The target is a 2-aminomuconate deaminase from the bacterial family Burkholderiaceae. Its sequence: MDTSDALPAGGHYNKWRVVGDLMFFAGQVPRDDDRKILGETLEEQTVATIRNVQKVLQSAGCDLKDLVQIRAYLADPSDFSRFNSVYAEVMGEIRPPRTMISCQLNGVLVEIDGVAAKPSV

The site is a mostly helical surface, bordered by loops, where hydrophobic side chains lie among acidic and basic ones. The binder is a helical miniprotein of 63 residues. Its starting sequence: SIEEEAERLADLVEEGKLTEAQAMLALMQLRDEFGKIDPKVLEKFPETLRDLARMIAERKANQ

Co-folded model of the target and the binder:
């Protein structure tokens, strides 16, 4: 799979890697190809981040429905309730196991990494 | 245009056919699609996204 449509890596690492049937992807942030922040509010940045997760998944032949685990990182723990609300609205019936923590992020409000299971042919 | 699509998405939210978050996701998908065809859409997208959010918020306040 070519990752040319996903954001380029920001350092020395792969955007995603497959081991067996599992696809692991590096943290996605609400930035475009030029590293410009997408969205001003927590809600806008969450949707942008989920879109970037979707894009990296699709570059590996997966989609949101194939997620088997994710981790969410929030810059501000007071945003957990708002994040949960918008995340649920976007993801709908897609409910992968999720860990959420707060930590300092590089100029963004939210970041998401995770694992998907490659779909059968 | 992407502006016309944003207005359509706001209508769908008002009609109960999409949530706000789903409309924002759809607009970002459209941004990616239109950006491949006409990169100038990328320059105006931040304003269009804010306009969508504003339209949705105003419509909810009037319910």
């Amino acid at each position: 799979m070519d990752t040319s449509d996903a954001l380029p890596a920001g350092g020395h690492y792969n955007k995603w890697r497959v081991v067996g049937d599992l696809m692991f992807f590096a943290g996605q942030v609400p930035r475009d190809d030029d590293r410009k922040i997408l969205g001003e509010t927590l809600e806008e940045q969450t949707v942008a981040t989920i879109r970037n997760v979707q894009k990296v998944l699709q570059s590996a032949g997966c989609d949101l429905k194939d997620l088997v685990q994710i981790r969410a990182y929030l810059a501000d723990p007071s945003d957990f309730s708002r994040f949960n609300s918008v995340y649920a609205e976007v993801m709908g019936e897609i409910r992968p196991p999720r860990t959420m923590i707060s930590c300092q992020l590089n100029g963004v409000l939210v970041e998401i990494d995770g694992v998907a299971a490659k779909p059968s042919v | 245009s992407i502006e016309e699509e944003a207005e359509r998405l706001a209508d769908l939210v008002e009609e109960g056919k999409l949530t706000e978050a789903q409309a924002m996701l759809a607009l970002m998908q459209l941004r990616d699609e239109f950006g491949k065809i006409d990169p100038k859409v990328l320059e105006k997208f931040p304003e269009t996204l804010r306009d969508l959010a504003r339209m949705i918020a105003e419509r909810k306040a009037n319910q």

Every structure and outcome here is computed, and none is measured at the bench. Each design is compared with the reference, meaning the best design so far, which at first is the starting sequence.

Problem. Binder Met24, on helix 2, rests against target Val47, while Pro46, on helix 3, has no steady contact with the target. What do the swaps M24Y and P46W do together?

Solution. The predicted effect is negative, and the reference stays. The binder has no reliable placement on the target, so new contacts cannot be read. Two bulky rings may crowd the interface, or losing the proline may alter helix 3, but neither swap can be blamed individually.

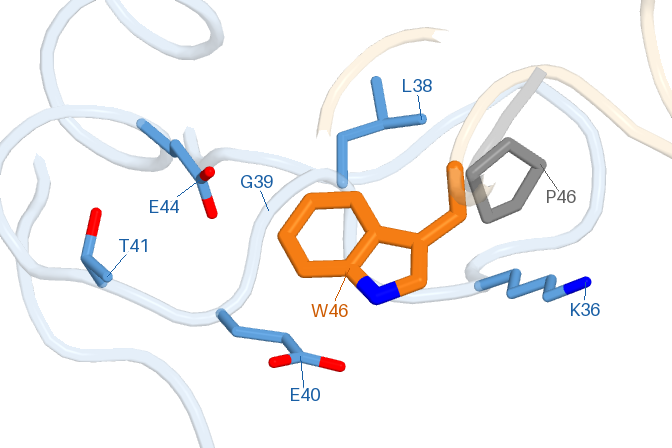
P46W overlaid on the reference pose near target Leu38, Glu40, Thr41 and Glu44, with the old side chain gray, the new one orange and target residues blue. Only one of the repeated predictions is pictured each time, with dashes for its possible hydrogen bonds; the description keeps to bonds found in a majority of the models.

Problem. Binder Arg8 sits on helix 1 and makes no lasting contact with the target. How does R8K fare?

Solution. This swap has a negative predicted effect and leaves the docking uncertain. Lysine keeps the positive charge, and target contacts offer no explanation. Arginine's broader hydrogen bonding might matter within the binder itself.

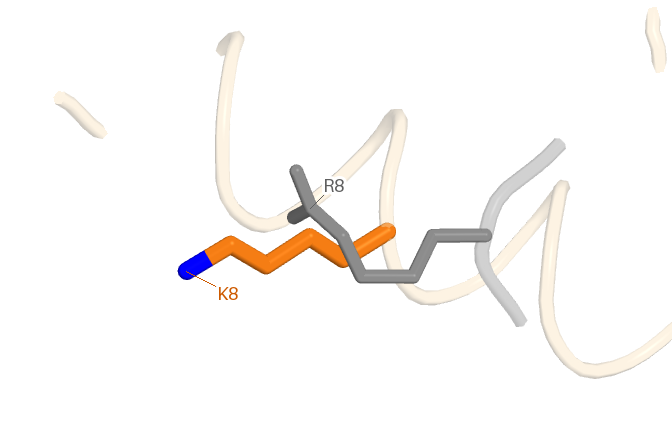
R8K overlaid on the reference pose, with no target residue near enough to draw.

Problem. In the middle of helix 2, binder Met28 lies against target Val47, Ala48 and Arg51. What happens with M28F?

Solution. The predicted effect is negative, with no dependable pose. Phenylalanine is hydrophobic like methionine but more rigid, and in this sequence the ring may not settle as readily as the flexible chain.

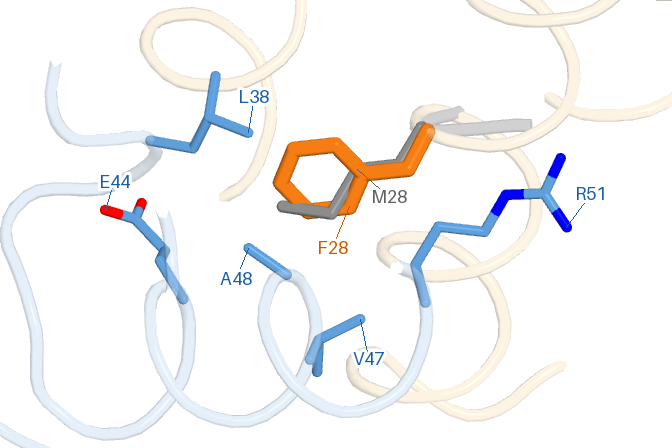
M28F beside target Leu38, Glu44, Val47, Ala48 and Arg51.

Problem. Take the same binder Met28, touching target Val47, Ala48 and Arg51. What does M28W do?

Solution. Here the predicted effect is strongly negative, and the binding mode is again unresolved. Tryptophan's double ring is plausibly too large for the space over these target residues.

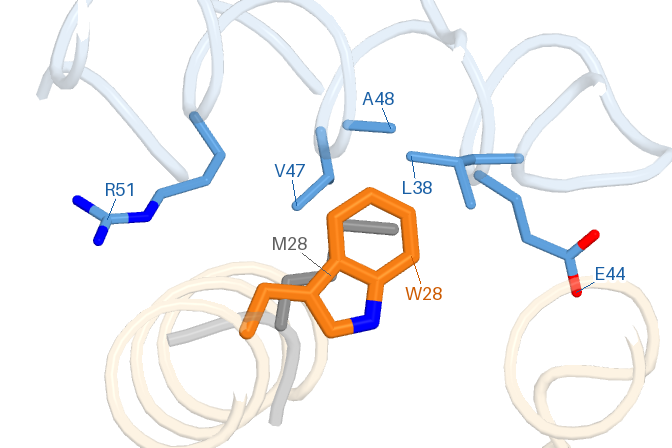
M28W with target Leu38, Glu44, Val47, Ala48 and Arg51.

Problem. Binder Asp32, on helix 2, forms salt bridges with target Arg51 and Lys55. How does D32E compare?

Solution. The predicted effect comes out negative, and no trustworthy pose emerges. The charge is unchanged, so the likely issue is glutamate's extra methylene group, which adds reach and flexibility.

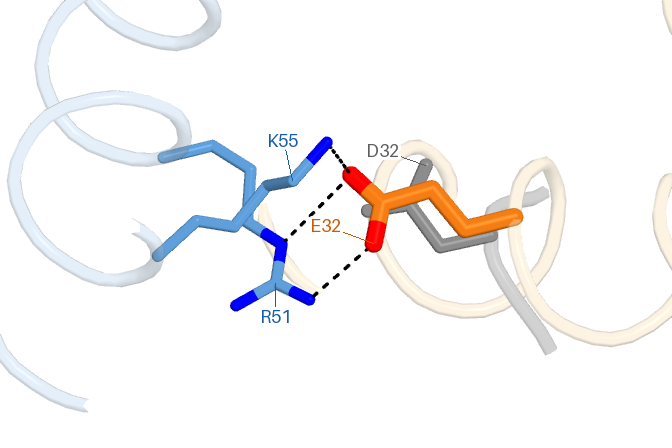
D32E next to target Arg51 and Lys55.

Problem. On helix 3, binder Leu49 leans on target Glu44. What follows from L49I?

Solution. A negative effect is predicted, with the binder's position in doubt. Isoleucine is the same size as leucine but branches next to the backbone, which may suit the helix less well and change how it meets Glu44.

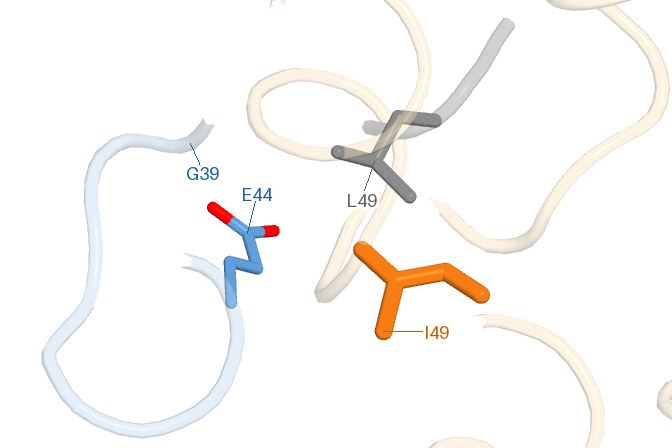
L49I overlaid on the reference pose near target Gly39 and Glu44.

Problem. Binder Ala21, near the start of helix 2, sits against target Glu89. What is the effect of A21I?

Solution. The predicted effect is strongly negative, and the complex has no well-defined arrangement. Alanine lets two helices approach closely, and a larger, branched side chain could hold them apart.

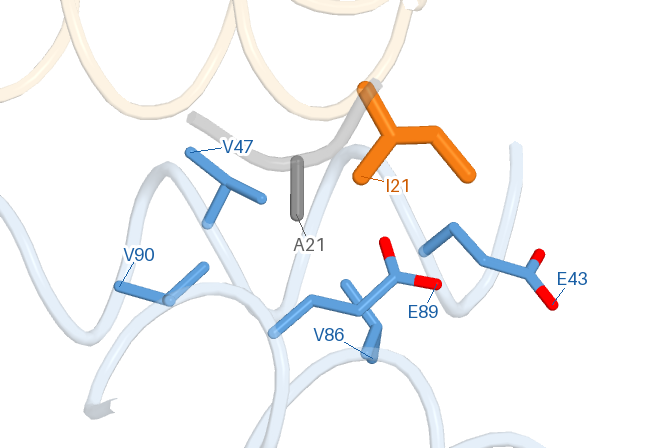
A21I overlaid on the reference pose among target Glu43, Val47, Val86, Glu89 and Val90.

Problem. Binder Leu25, on helix 2, covers target Val47 and part of Arg51. What does L25D do?

Solution. This design shows a large negative predicted effect and no reliable docking. Aspartate could in principle pair with Arg51, but it probably removes hydrophobic cover from Val47 and puts a charge where water is scarce.

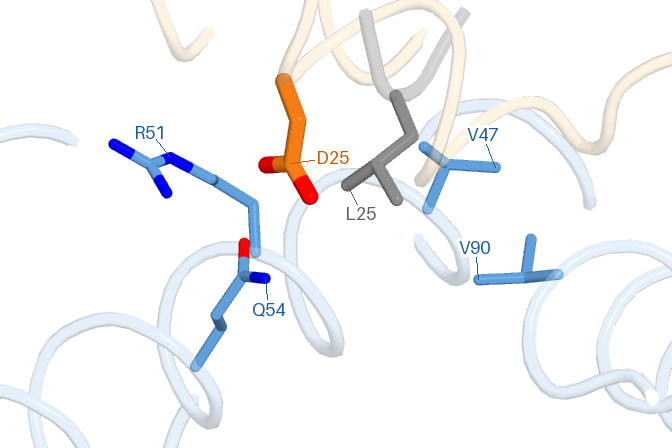
L25D overlaid on the reference pose near target Val47, Arg51, Gln54 and Val90.

Problem. One helical turn along, binder Gln29 lies against target Arg51. How does Q29M fare?

Solution. Its predicted effect is strongly negative, and the pose is uncertain. Methionine has a similar length but lacks the amide, which may be needed beside polar target residues such as Arg51 and Gln54.

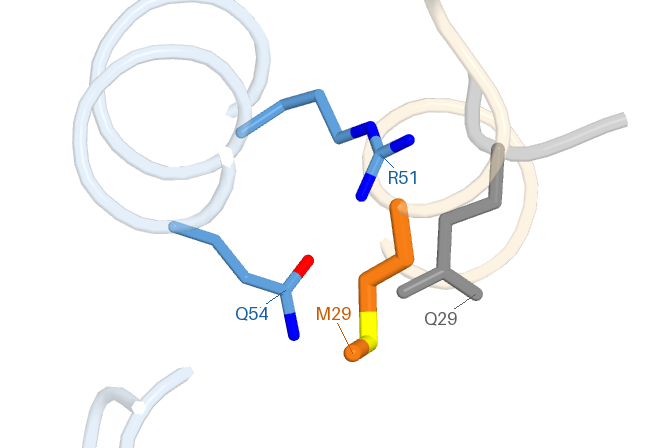
Q29M overlaid on the reference pose beside target Arg51 and Gln54.

Problem. Binder Met28 touches target Val47, Ala48 and Arg51, while Ala53, on helix 3, has no steady target contact. What happens when M28F is combined with A53K?

Solution. The predicted effect is strongly positive, and this design becomes the reference, carrying both swaps forward. Phe28 keeps methionine's partners and also reaches target Leu38. Lys53 lies along target Glu44 and forms a salt bridge with it, and binder Asp32 now nestles against target Lys55.

Since M28F alone is unfavorable, adding A53K is what reverses the result, perhaps by anchoring helix 3 so that the ring can settle. A53K is not tried alone, so the value of Phe28 in the pair remains unknown.

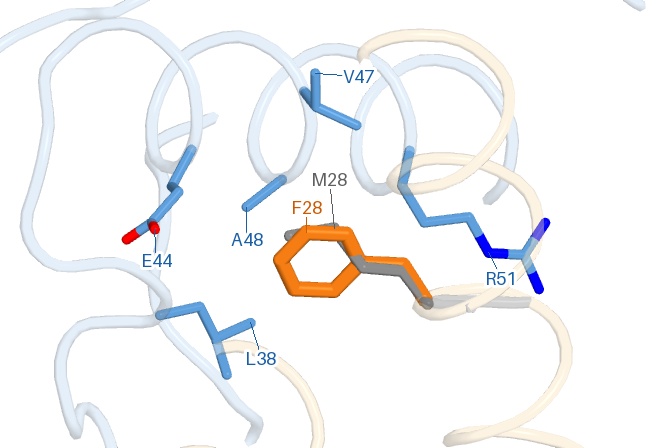
M28F in the design that also carries A53K, with target Leu38, Glu44, Val47, Ala48 and Arg51.

Problem. In this reference, binder Asp32 pairs with target Arg51 and Lys55 and also packs against the lysine. What does D32E do here?

Solution. The predicted effect is negative and large. Glu32 keeps both salt bridges and the packing, but a hydrogen bond from binder Gln29 to target Gln54 disappears. The longer side chain may make the same pairings with less favorable geometry.

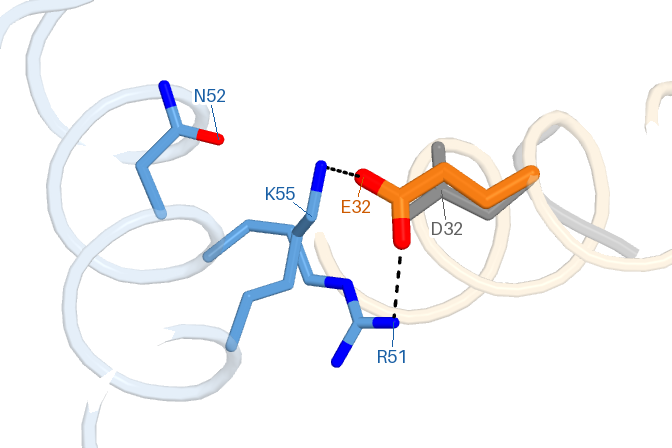
D32E with target Arg51, Asn52 and Lys55.

Problem. Binder Leu49 rests on target Glu44, which now also pairs with binder Lys53. How does L49H fare?

Solution. A strongly negative effect is predicted, and the binder loses its well-defined placement. A polar, flat ring probably cannot reproduce leucine's fit. Together with the isoleucine result, this suggests that the position is sensitive to shape.

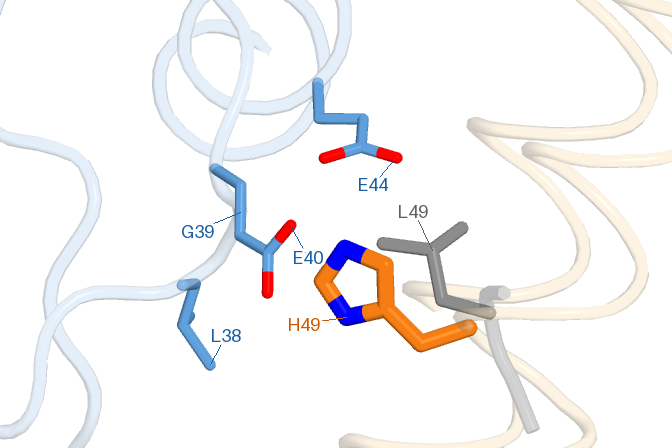
L49H near target Leu38, Gly39, Glu40 and Glu44.

Problem. Binder Leu42, on helix 3, has no persistent contact with the target. What does L42Y do?

Solution. The predicted effect is positive, so Tyr42 joins the reference. The tyrosine makes no steady target contact either, and the interface does not explain the gain. An influence on the binder's own packing is one possibility.

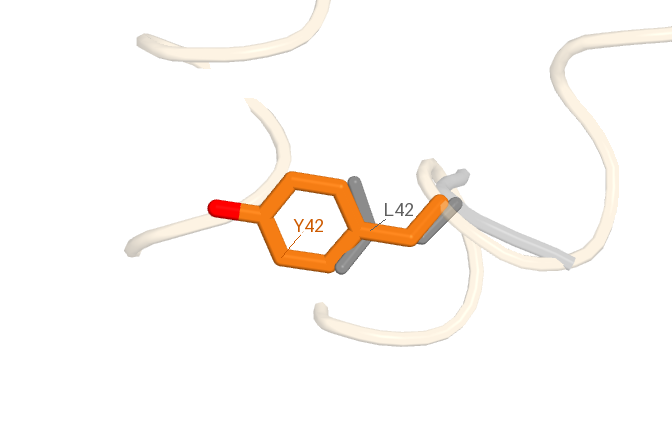
L42Y, with no target residue close enough to be shown.

Problem. Binder Ala21 touches target Glu89, and Lys36, further along helix 2, has no steady target contact in this reference. What do A21V and K36L do together?

Solution. For the pair, the predicted effect is strongly negative. Val21 touches target Val86 as well as Glu89, while Leu36 finds no lasting partner. Binder Thr19 gains a hydrogen bond to Glu89, and binder Arg31 comes near the like charge of target Lys55. Meanwhile, binder Gln22 loses its hydrogen bond to the Glu89 backbone, and binder Leu25 comes away from target Arg51.

Extra bulk at position 21 may shift the helix, which would agree with A21I, but K36L could also contribute.

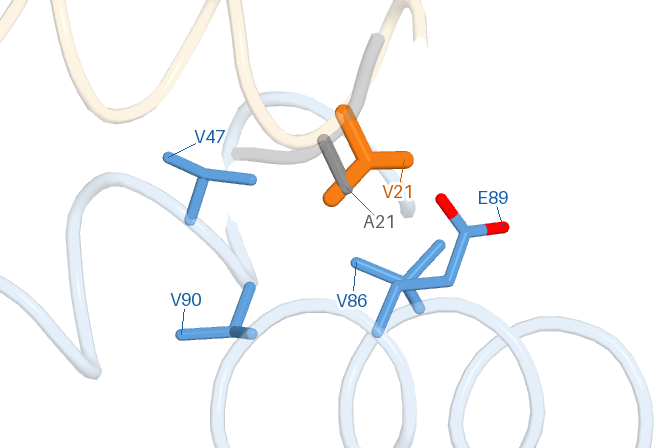
A21V among target Val47, Val86, Glu89 and Val90.

Problem. With Tyr42 in place, binder Asp32 still bridges target Arg51 and Lys55 and packs against the latter. How does D32E fare in this setting?

Solution. Once again the predicted effect is strongly negative. Glu32 retains the same contacts and nothing is lost elsewhere, so the contacts do not account for the drop. Across these backgrounds, the shorter aspartate seems simply to fit better.

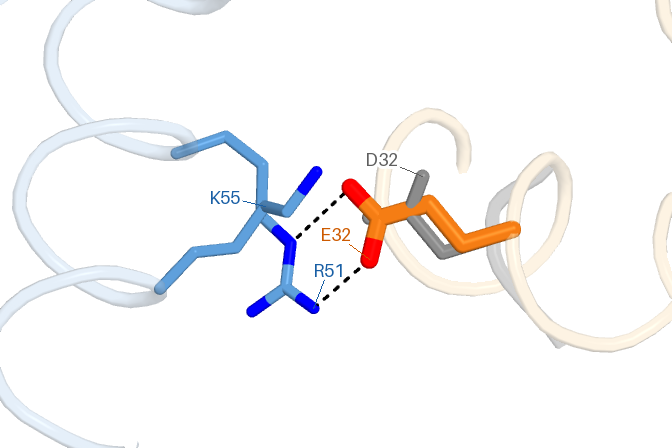
D32E alongside target Arg51 and Lys55.

Problem. Binder Leu25 lies on target Val47 and Arg51. What is the effect of L25F?

Solution. The predicted effect is positive, and Phe25 is carried into the new reference. The ring keeps both partners and extends to target Ile50, Gln54 and Val90. It likely fills a largely hydrophobic hollow that leucine only partly covers, consistent with aspartate's poor result here.

Elsewhere, binder Thr19 gains a hydrogen bond to target Glu89. Binder Arg31 loses its salt bridge to the target's Asp32 and sits near target Lys55, a cost the improved packing appears to outweigh.

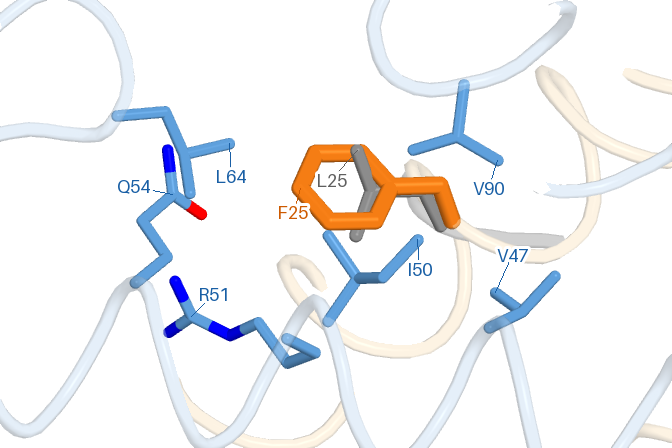
L25F surrounded by target Val47, Ile50, Arg51, Gln54, Leu64 and Val90.

Problem. Binder Thr19, in the loop before helix 2, packs against target Glu89 and hydrogen-bonds to it, while binder Arg31 lies near the like charge of target Lys55. What do T19H and R31K do together?

Solution. Their predicted effect is strongly negative, and no dependable pose remains. Histidine may fail to reproduce threonine's short hydrogen bond, and lysine keeps the positive charge at position 31. The two contributions cannot be separated.

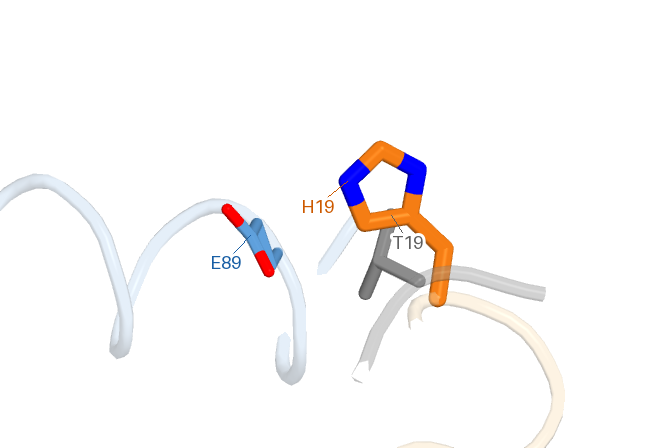
T19H overlaid on the reference pose beside target Glu89.

The best design overall carries L25F, M28F, L42Y and A53K. Its predicted effect relative to the start is strongly positive, and its interface is modelled with confidence. Its sequence: SIEEEAERLADLVEEGKLTEAQAMFALFQLRDEFGKIDPKVYEKFPETLRDLKRMIAERKANQ

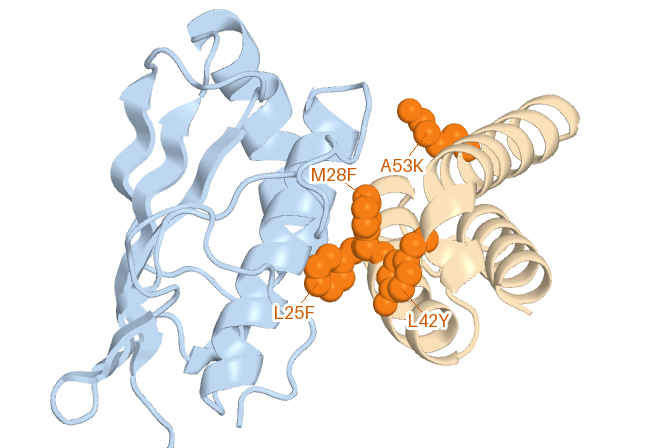
The whole final complex, with the target pale blue, the binder pale orange and the side chains that differ from the start as orange spheres.

For this target, the predictions favor a hydrophobic center on binder helix 2. Met24, Phe25 and Phe28 surround target Val47, with Phe25 reaching Ile50 and Val90. Phenylalanine at 28 is favored only in the company of Lys53, which joins Leu49 against target Glu44.

Around that center, they favor matched polar partners: binder Asp32 for target Arg51 and Lys55, Gln29 for target Gln54, Arg50 for target Glu40, and Thr19, Gln22 and a small Ala21 at target Glu89. Binder Lys36 also pairs with target Asp5 in the final model. Away from the interface, Tyr42 and Arg8 are preferred for reasons the contacts do not reveal.

The predictions disfavor a branched side chain at binder position 21, aspartate at 25, tryptophan at 28, methionine at 29, glutamate at 32, and isoleucine or histidine at 49. Length and shape appear to matter here even when charge or hydrophobicity is preserved.